Engineer: The target is a DUF503 domain-containing protein from Cellvibrionaceae.

Target sequence: MHLAILTLTFRLHGCSSLKEKRHRISGIKEKFSRVTSVAGCESHYHDSWQMCELSFVAISTTRKTVESSLTTIVNYAEKEMDAELLDHKMEWI

Starting minibinder sequence: MREKIIRYIKKLRKGVKDNDSSEAERLRNHSFIQISALVVFFKIESDLSEEEKDKIDELLDKLEDSVDDKEKFLDSMDELLDYLGSLN

In silico complex, binder last:
């Protein structure tokens, strides 16, 4: 059993409300909430319009599956979001 | 596997209990998603009744709803740990 946590930090350029923030981040949350053995949340900056931290945990019987699941999320965050990915960190537990 | 999950959730509980810093809410959020992933994995790998699965889901919902309050979160973790320990 392998478990890792991925922490993503974003800047949301031009975001002017929490409602807009939630709209910009809902796609990644919805997309990856349907992946078995992946859980995610907004983990920091809840009161900020222009900063966001999203965290995801993946668990699997193989390390490769955990890496693949979280790497897919990183790639989505880099390419598909109306947000600038400032940093990402993967921690094995 | 159940014993390993219980032991890990107890480790998370100690971290939550001991943290009153500005990072405390972040730690509770990280703890919740780790617990959720572990418990969903346990549900898939175990031969549980629908009633047992429903109870686990109820406890996870309660845990999620309590993230903003340290003492409620700790109490919800204890309810989950007690239930997991009672399974055969």
């Amino acid at each position: 059993m392998h478990l890792a946590i991925l922490t993503l930090t974003f800047r949301l350029h031009g975001c002017s409300s929490l409602k807009e923030k939630r709209h910009r981040i809902s796609g990644i949350k919805e997309k990856f909430s349907r992946v078995t053995s992946v859980a995610g949340c907004e983990s920091h900056y809840h009161d900020s319009w222009q900063m966001c931290e999203l965290s995801f945990v993946a668990i699997s019987t193989t390390r490769k599956t955990v890496e693949s699941s979280l790497t897919t999320i990183v790639n989505y965050a880099e390419k598909e979001m109306d947000a600038e990915l400032l940093d990402h960190k993967m921690e094995w537990i | 596997m159940r014993e390993k999950i219980i032991r890990y959730i107890k480790k998370l509980r100690k971290g939550v209990k001991d943290n009153d810093s500005s990072e405390a809410e972040r730690l509770r959020n990280h703890s919740f998603i780790q617990i959720s992933a572990l418990v969903v994995f346990f549900k898939i790998e175990s031969d549980l009744s629908e009633e047992e699965k429903d109870k686990i889901d109820e406890l996870l919902d309660k845990l999620e709803d309590s993230v903003d309050d340290k003492e409620k979160f700790l109490d919800s973790m204890d309810e989950l740990l007690d239930y997991l320990g009672s399974l055969n």

Analyst: Every structure and every effect on binding here is computed, not measured.

Engineer: The first mutant is S36→A, in the binder's helix 2, where the serine only grazes target A39. Is it harmful or helpful?

Analyst: Neither, apparently: predicted binding is about the same. Alanine grazes A39 too, so the hydroxyl seems to add little. The starting design stays as the baseline.

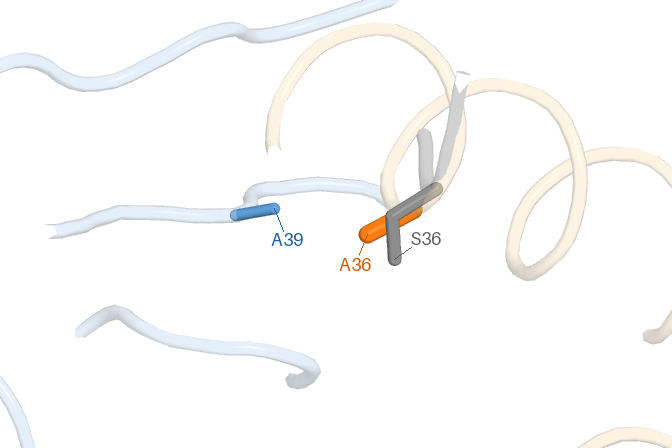
S36→A beside target A39, with the old side chain gray, the new one orange and the target's residues blue. The close-ups each come from a single predicted structure, whose polar contacts are dashed; the text follows the consensus of the predictions, so the two can differ.

Engineer: Binder R26 lies against target H44 and forms a salt bridge with E53, while binder F41 rests on target M1, I59 and T61. Does R26→Q + F41→L strengthen, weaken or preserve binding?

Analyst: It weakens it greatly, by this prediction. The mutant can't be placed reliably on the target. Losing the charge pair or the aromatic ring could be responsible.

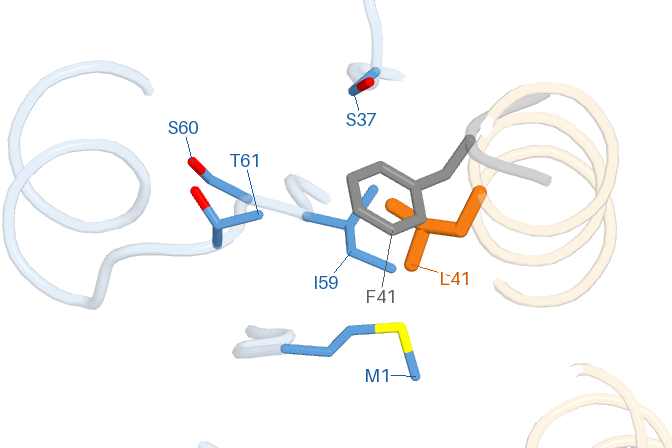
F41→L overlaid on the baseline pose, near target M1, I59 and T61.

Engineer: What's the verdict on R26→Q + N29→R + A37→L? Besides the salt bridge, this involves binder N29, against target C41 and S43, and binder A37, against target V57.

Analyst: Unfavourable, with much weaker predicted binding and no dependable pose. Leucine may be too bulky where alanine meets the target's sheet, but the three effects can't be separated.

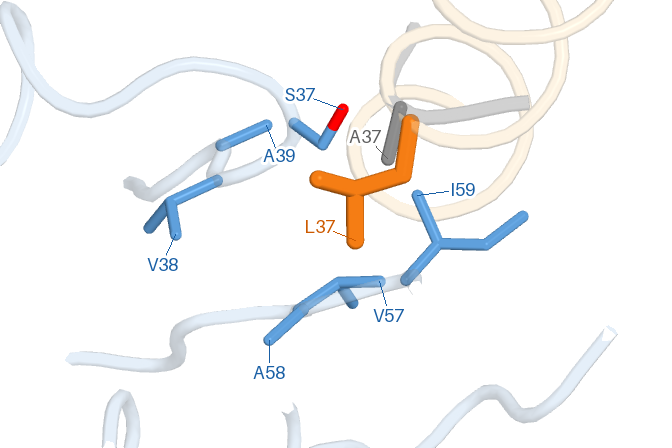
A37→L overlaid on the baseline pose, near target A39, V57 and I59.

Engineer: Binder I33 spans two target strands, touching A39, G40, C41, S55, F56 and V57. Does I33→V make it bind better?

Analyst: No, it's predicted to bind worse, and its placement is uncertain. Valine is one carbon smaller and probably fills this largely nonpolar patch less completely.

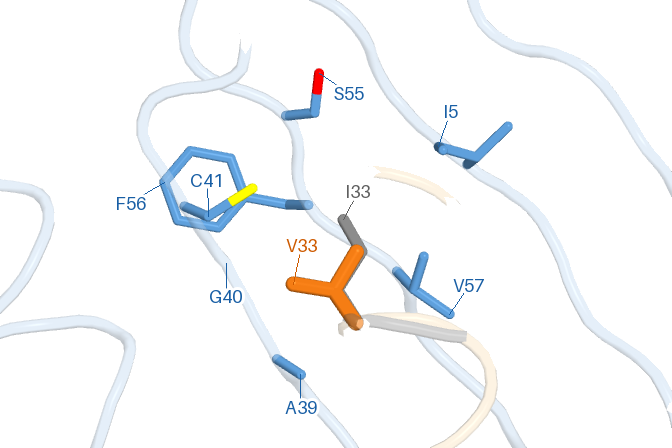
I33→V overlaid on the baseline pose, among target A39, C41, S55 and V57.

Engineer: Rate I33→F, on that same patch: helps, hurts, or neutral?

Analyst: Hurts, in the prediction, and no clear binding arrangement emerges. With a smaller and a larger hydrophobic residue both losing ground, shape seems to matter here.

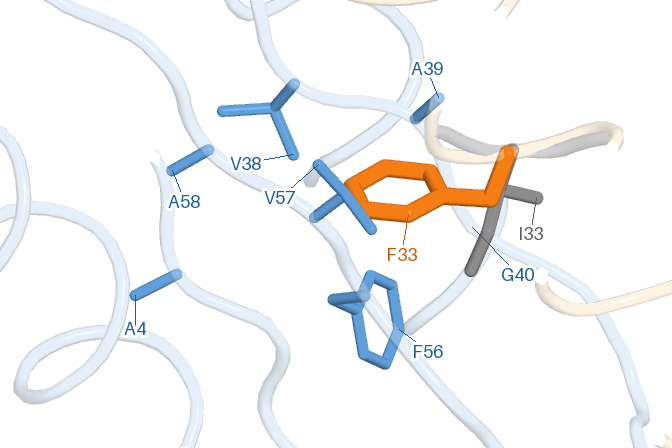
I33→F overlaid on the baseline pose, near target A39, G40, F56 and V57.

Engineer: Binder H30 touches target I5 and hydrogen-bonds to S55. With H30→S + A37→L + F41→N, which also alters the contacts at target V57, M1, I59 and T61, would binding get stronger?

Analyst: No, it's expected to weaken sharply. There is no trustworthy pose, and with three contact points along helix 2 changed, I can't single out a cause.

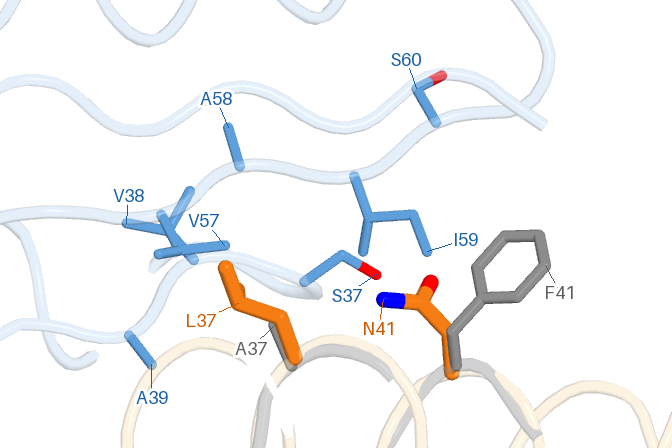
A37→L + F41→N overlaid on the baseline pose, near target A39, V57 and I59.

Engineer: Is A37→W alone, replacing the methyl group against target V57, harmful or helpful?

Analyst: Very harmful, the prediction suggests. The new contacts are unresolved, but the helix probably lies too close to the sheet here to admit an indole ring.

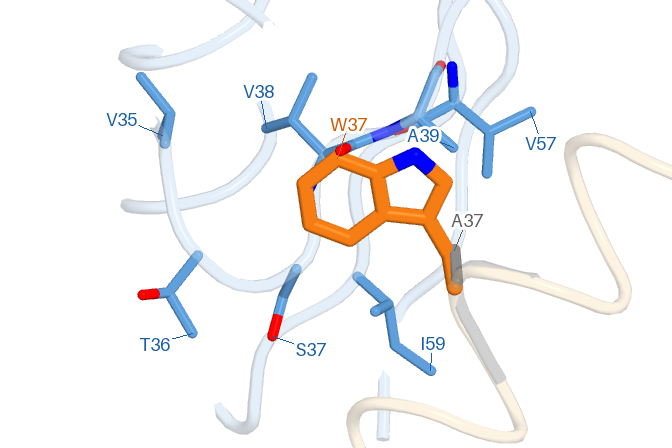
A37→W overlaid on the baseline pose, near target V38, A39, V57 and I59.

Engineer: Binder K4, in helix 1, has no steady contact. Binder H30 meets target I5 and S55, and binder Q34 meets target V57 and I93. What's your best estimate for K4→R + H30→F + Q34→R?

Analyst: Binding weakens, by this estimate, and the pose is uncertain. Phenylalanine can't keep histidine's hydrogen bond, and arginine at 34 may suit its nonpolar neighbours poorly, but neither effect is isolated.

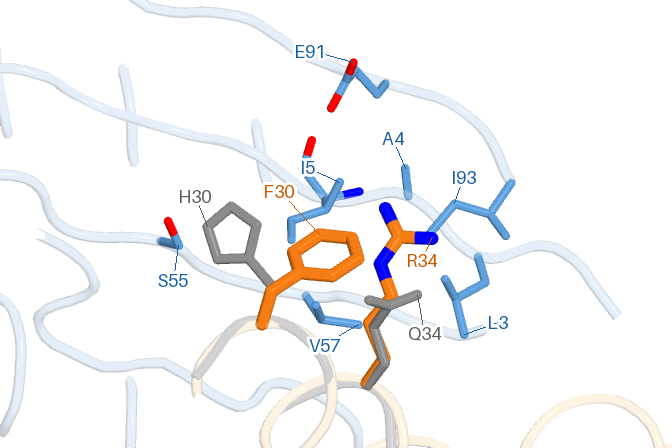
H30→F + Q34→R overlaid on the baseline pose, near target I5, S55, V57 and I93.

Engineer: What's the verdict on F41→D, replacing the ring that covers target M1, I59 and T61?

Analyst: Unfavourable, with far weaker predicted binding. No reliable complex emerges. A short, charged side chain would likely give up hydrophobic contact and be costly to bury.

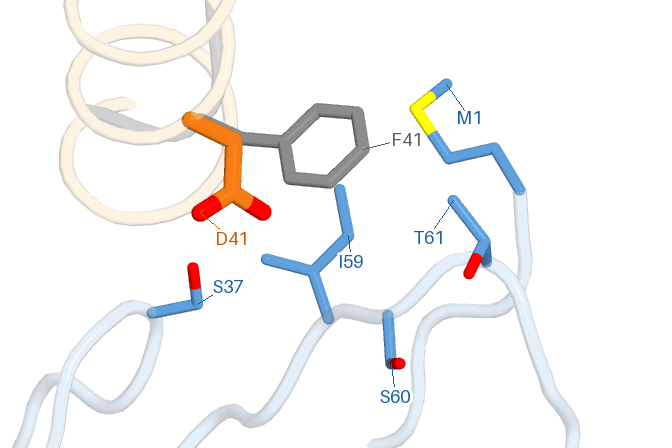
F41→D overlaid on the baseline pose, near target M1, I59 and T61.

Engineer: Does F41→L by itself, facing those same residues, improve binding?

Analyst: No, modelled binding is far worse, again without a settled pose. Leucine is hydrophobic too, so the site appears to need the ring's reach or flat face. This could account for the R26→Q + F41→L result, leaving the cost of R26→Q unknown.

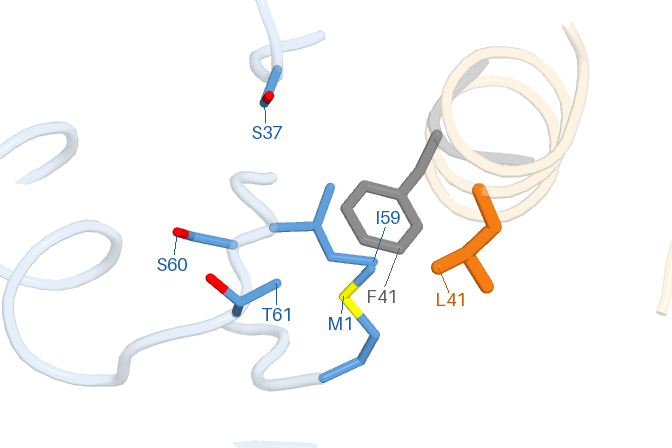
F41→L beside target M1, I59, S60 and T61.

Engineer: Binder S36 skims target A39, and binder L38 sits against target M1 and I59. Rate S36→I + L38→D: helps, hurts, or neutral?

Analyst: Hurts badly, as computed, and the placement is unclear. I suspect the charge introduced among nonpolar side chains at 38, though isoleucine's bulk at 36 may contribute.

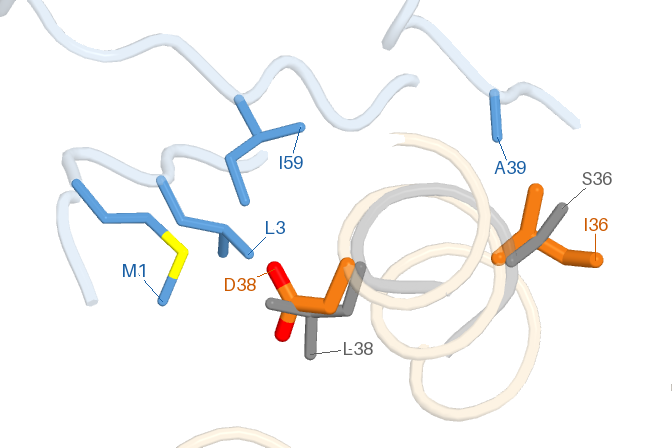
S36→I + L38→D overlaid on the baseline pose, near target M1, L3, A39 and I59.

Engineer: Binder Y8, in helix 1, leans on target I93. If the binder carried Y8→K, would binding get stronger?

Analyst: Yes, it's predicted to get stronger, and this becomes the baseline. Binder K8 and K4 both now meet target M1, while binder Q34 loses target V57 and binder L38 loses target I59. Removing the ring may let helix 1 settle against M1, using the hydrocarbon stems of its lysines.

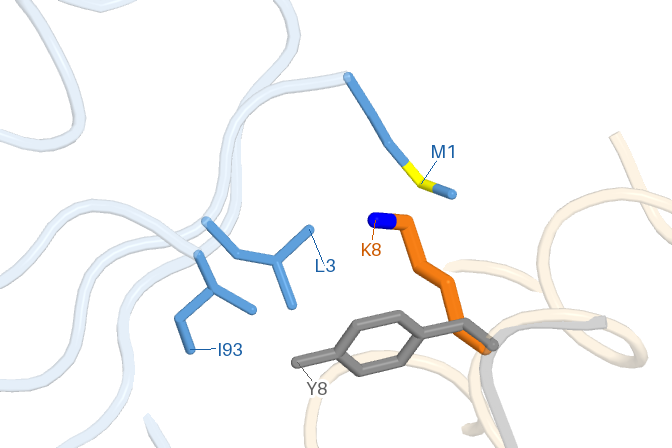
Y8→K with target M1, L3 and I93.

Engineer: On that baseline, is H30→F + I33→M harmful or helpful? The histidine contacts target I5 and S55, and the isoleucine covers the strands around target G40 and F56.

Analyst: Harmful, apparently, with a large predicted loss and no credible pose. Flexible methionine may replace branched isoleucine poorly, or phenylalanine may not fit at 30.

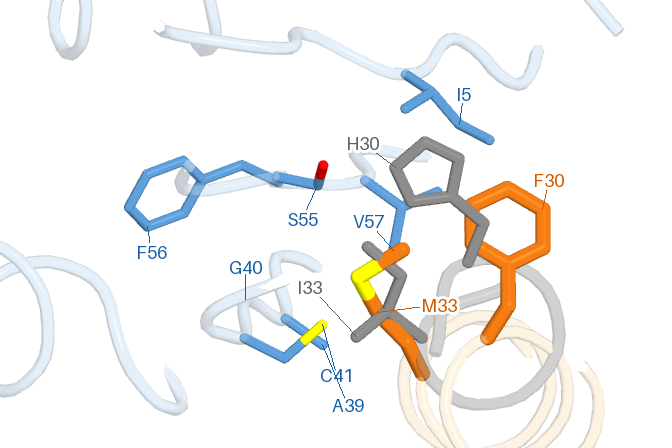
H30→F + I33→M with target I5, C41, S55 and V57.

Engineer: H30→L + V40→K replaces that same histidine and a helix 2 valine with no steady target contact. Does it strengthen, weaken or preserve binding?

Analyst: Strengthens, by this prediction, so both substitutions join the baseline. Binder L30 rests against target S43, and binder K40 just reaches target V38. The hydrogen bond to target S55 seems dispensable, though either substitution could supply the gain.

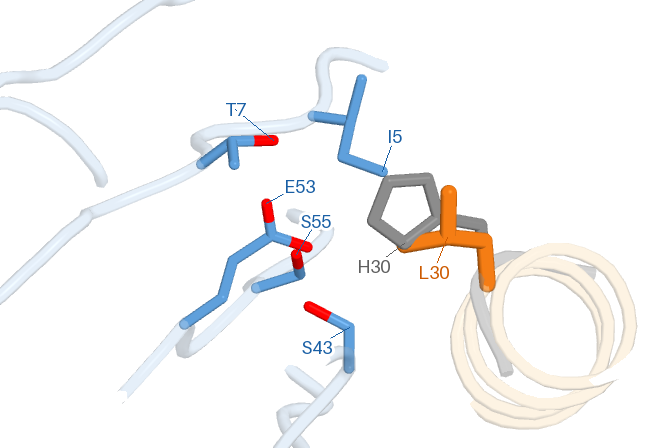
H30→L with target I5, S43 and S55.

Engineer: In this baseline, binder N29 touches target S43. What's the verdict on N29→Y?

Analyst: Favourable: predicted binding improves, and it's carried forward. Tyrosine keeps target S43 and adds C41 and H46. Its ring probably covers surface, out to the adjoining loop, that asparagine is too short to span.

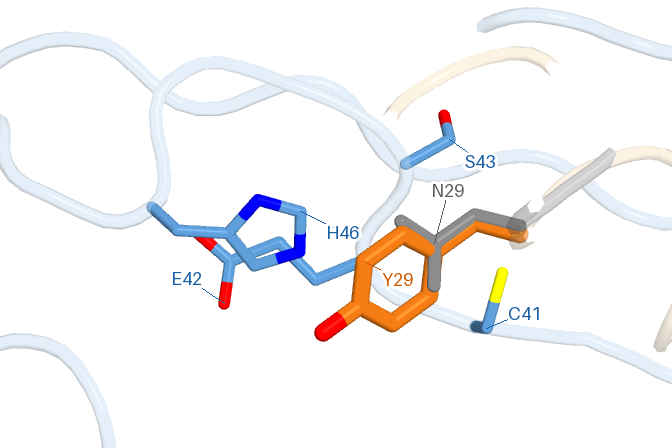
N29→Y with target C41, S43 and H46.

Engineer: Binder I44 contacts T36 in a target loop, while binder L27 in helix 2 and L80 in helix 4 make no steady target contact. Does L27→Q + I44→M + L80→I bind better?

Analyst: Yes, computed binding goes up, and all three enter the baseline. Binder M44 only brushes T36, and the other two still lack steady contact, so the contacts don't explain the gain.

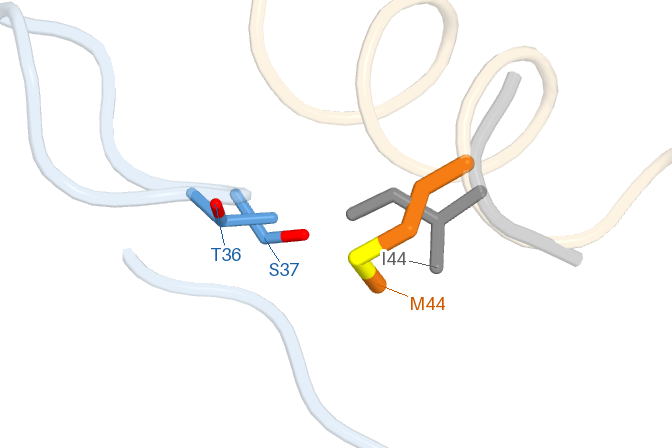
I44→M beside target T36 and S37.

Engineer: Binder L38 now meets target M1 and L3, binder K40 hydrogen-bonds to the backbone of target V38, and binder M44 brushes target T36. Rate L38→F + K40→V + M44→Y.

Analyst: It hurts predicted binding severely, leaving the pose undetermined. Valine's side chain can't make that hydrogen bond, and either new ring might crowd the interface, but their shares are unknown.

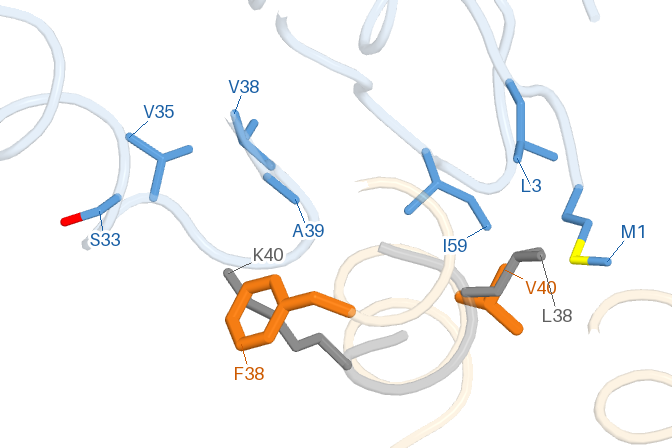
L38→F + K40→V overlaid on the baseline pose, near target M1, L3, V38 and I59.

Engineer: If the binder carried L30→A, at the leucine against target S43, would binding get stronger?

Analyst: No, it's expected to weaken greatly. Alanine makes only glancing contact with target I5, and a new contact between binder F32 and target C41 doesn't compensate. Leucine likely fills space that a methyl group leaves empty.

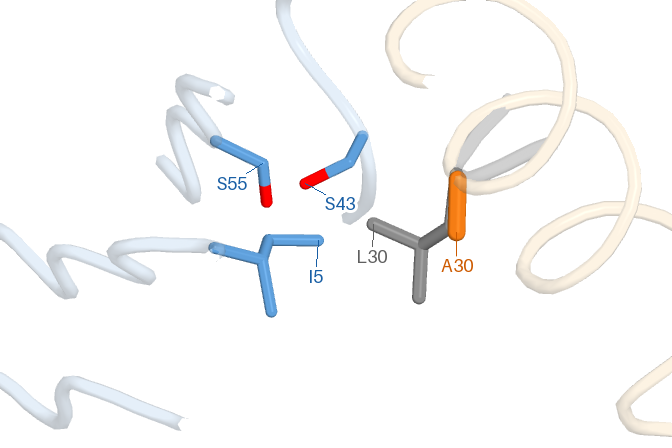
L30→A with target I5, S43 and S55.

Engineer: The binder's own I5, in helix 1, lies against target M1. Is I5→V harmful or helpful?

Analyst: Neither, apparently: modelled binding hardly changes, and the baseline keeps isoleucine. Valine still reaches M1, which may be why it's tolerated, although binder F41 loses touch with target T61.

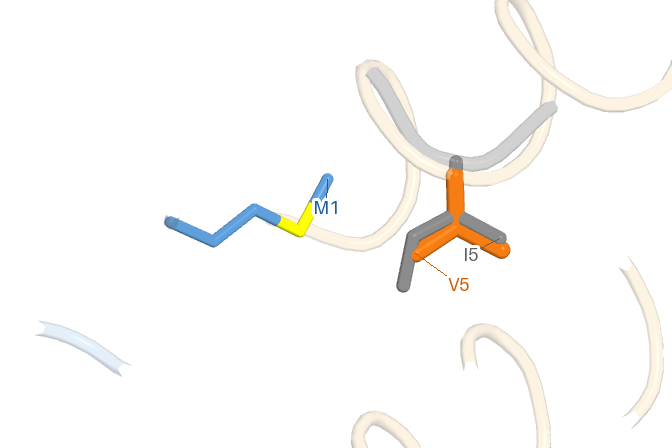
Binder I5→V beside target M1.

Engineer: Which design is best overall?

Analyst: The one carrying Y8→K + L27→Q + N29→Y + H30→L + V40→K + I44→M + L80→I. It's predicted to bind far better than the start, with a confidently modelled interface.

Its sequence: MREKIIRKIKKLRKGVKDNDSSEAERQRYLSFIQISALVKFFKMESDLSEEEKDKIDELLDKLEDSVDDKEKFLDSMDEILDYLGSLN

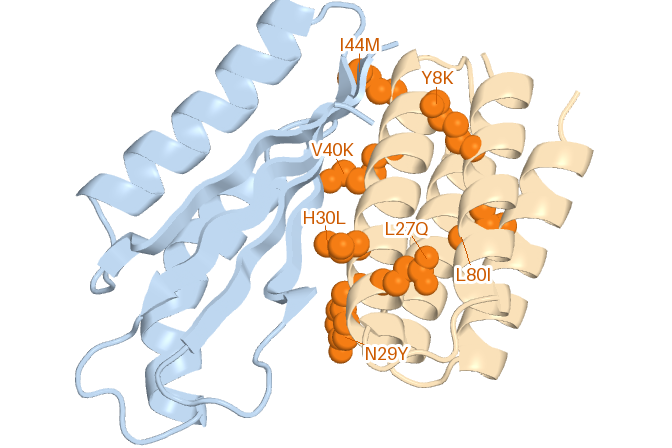
The whole final complex, with the target pale blue, the binder pale orange and side chains that differ from the start as orange spheres.

Engineer: So what does this target want from a binder?

Analyst: The predictions favour a helix laid closely across the target's sheet, with well-fitted, mostly hydrophobic side chains. At the centre, they favour isoleucine at binder position 33 and a small residue, alanine, at 37 over target V57. On either side they favour aromatic rings: binder F41 against target M1, I59, S60 and T61, and binder Y29 against target C41, S43 and H46. Binder position 30 appears to need bulk, with leucine much preferred to alanine.

Around that core, binder K4, I5 and K8 gather at target M1, binder L38 meets target M1 and L3, and binder Q34 meets target I93. The best model also has a salt bridge from binder R26 to target E53 and a hydrogen bond from binder K40 to the backbone of target V38, though neither is tested alone.

The predictions argue against valine or phenylalanine at 33, tryptophan at 37, alanine at 30, and leucine or aspartate at 41. A negative charge at 38 is also suspect, on less direct evidence. Across this sheet, they favour matching each side chain's size and shape to its site over hydrophobicity alone.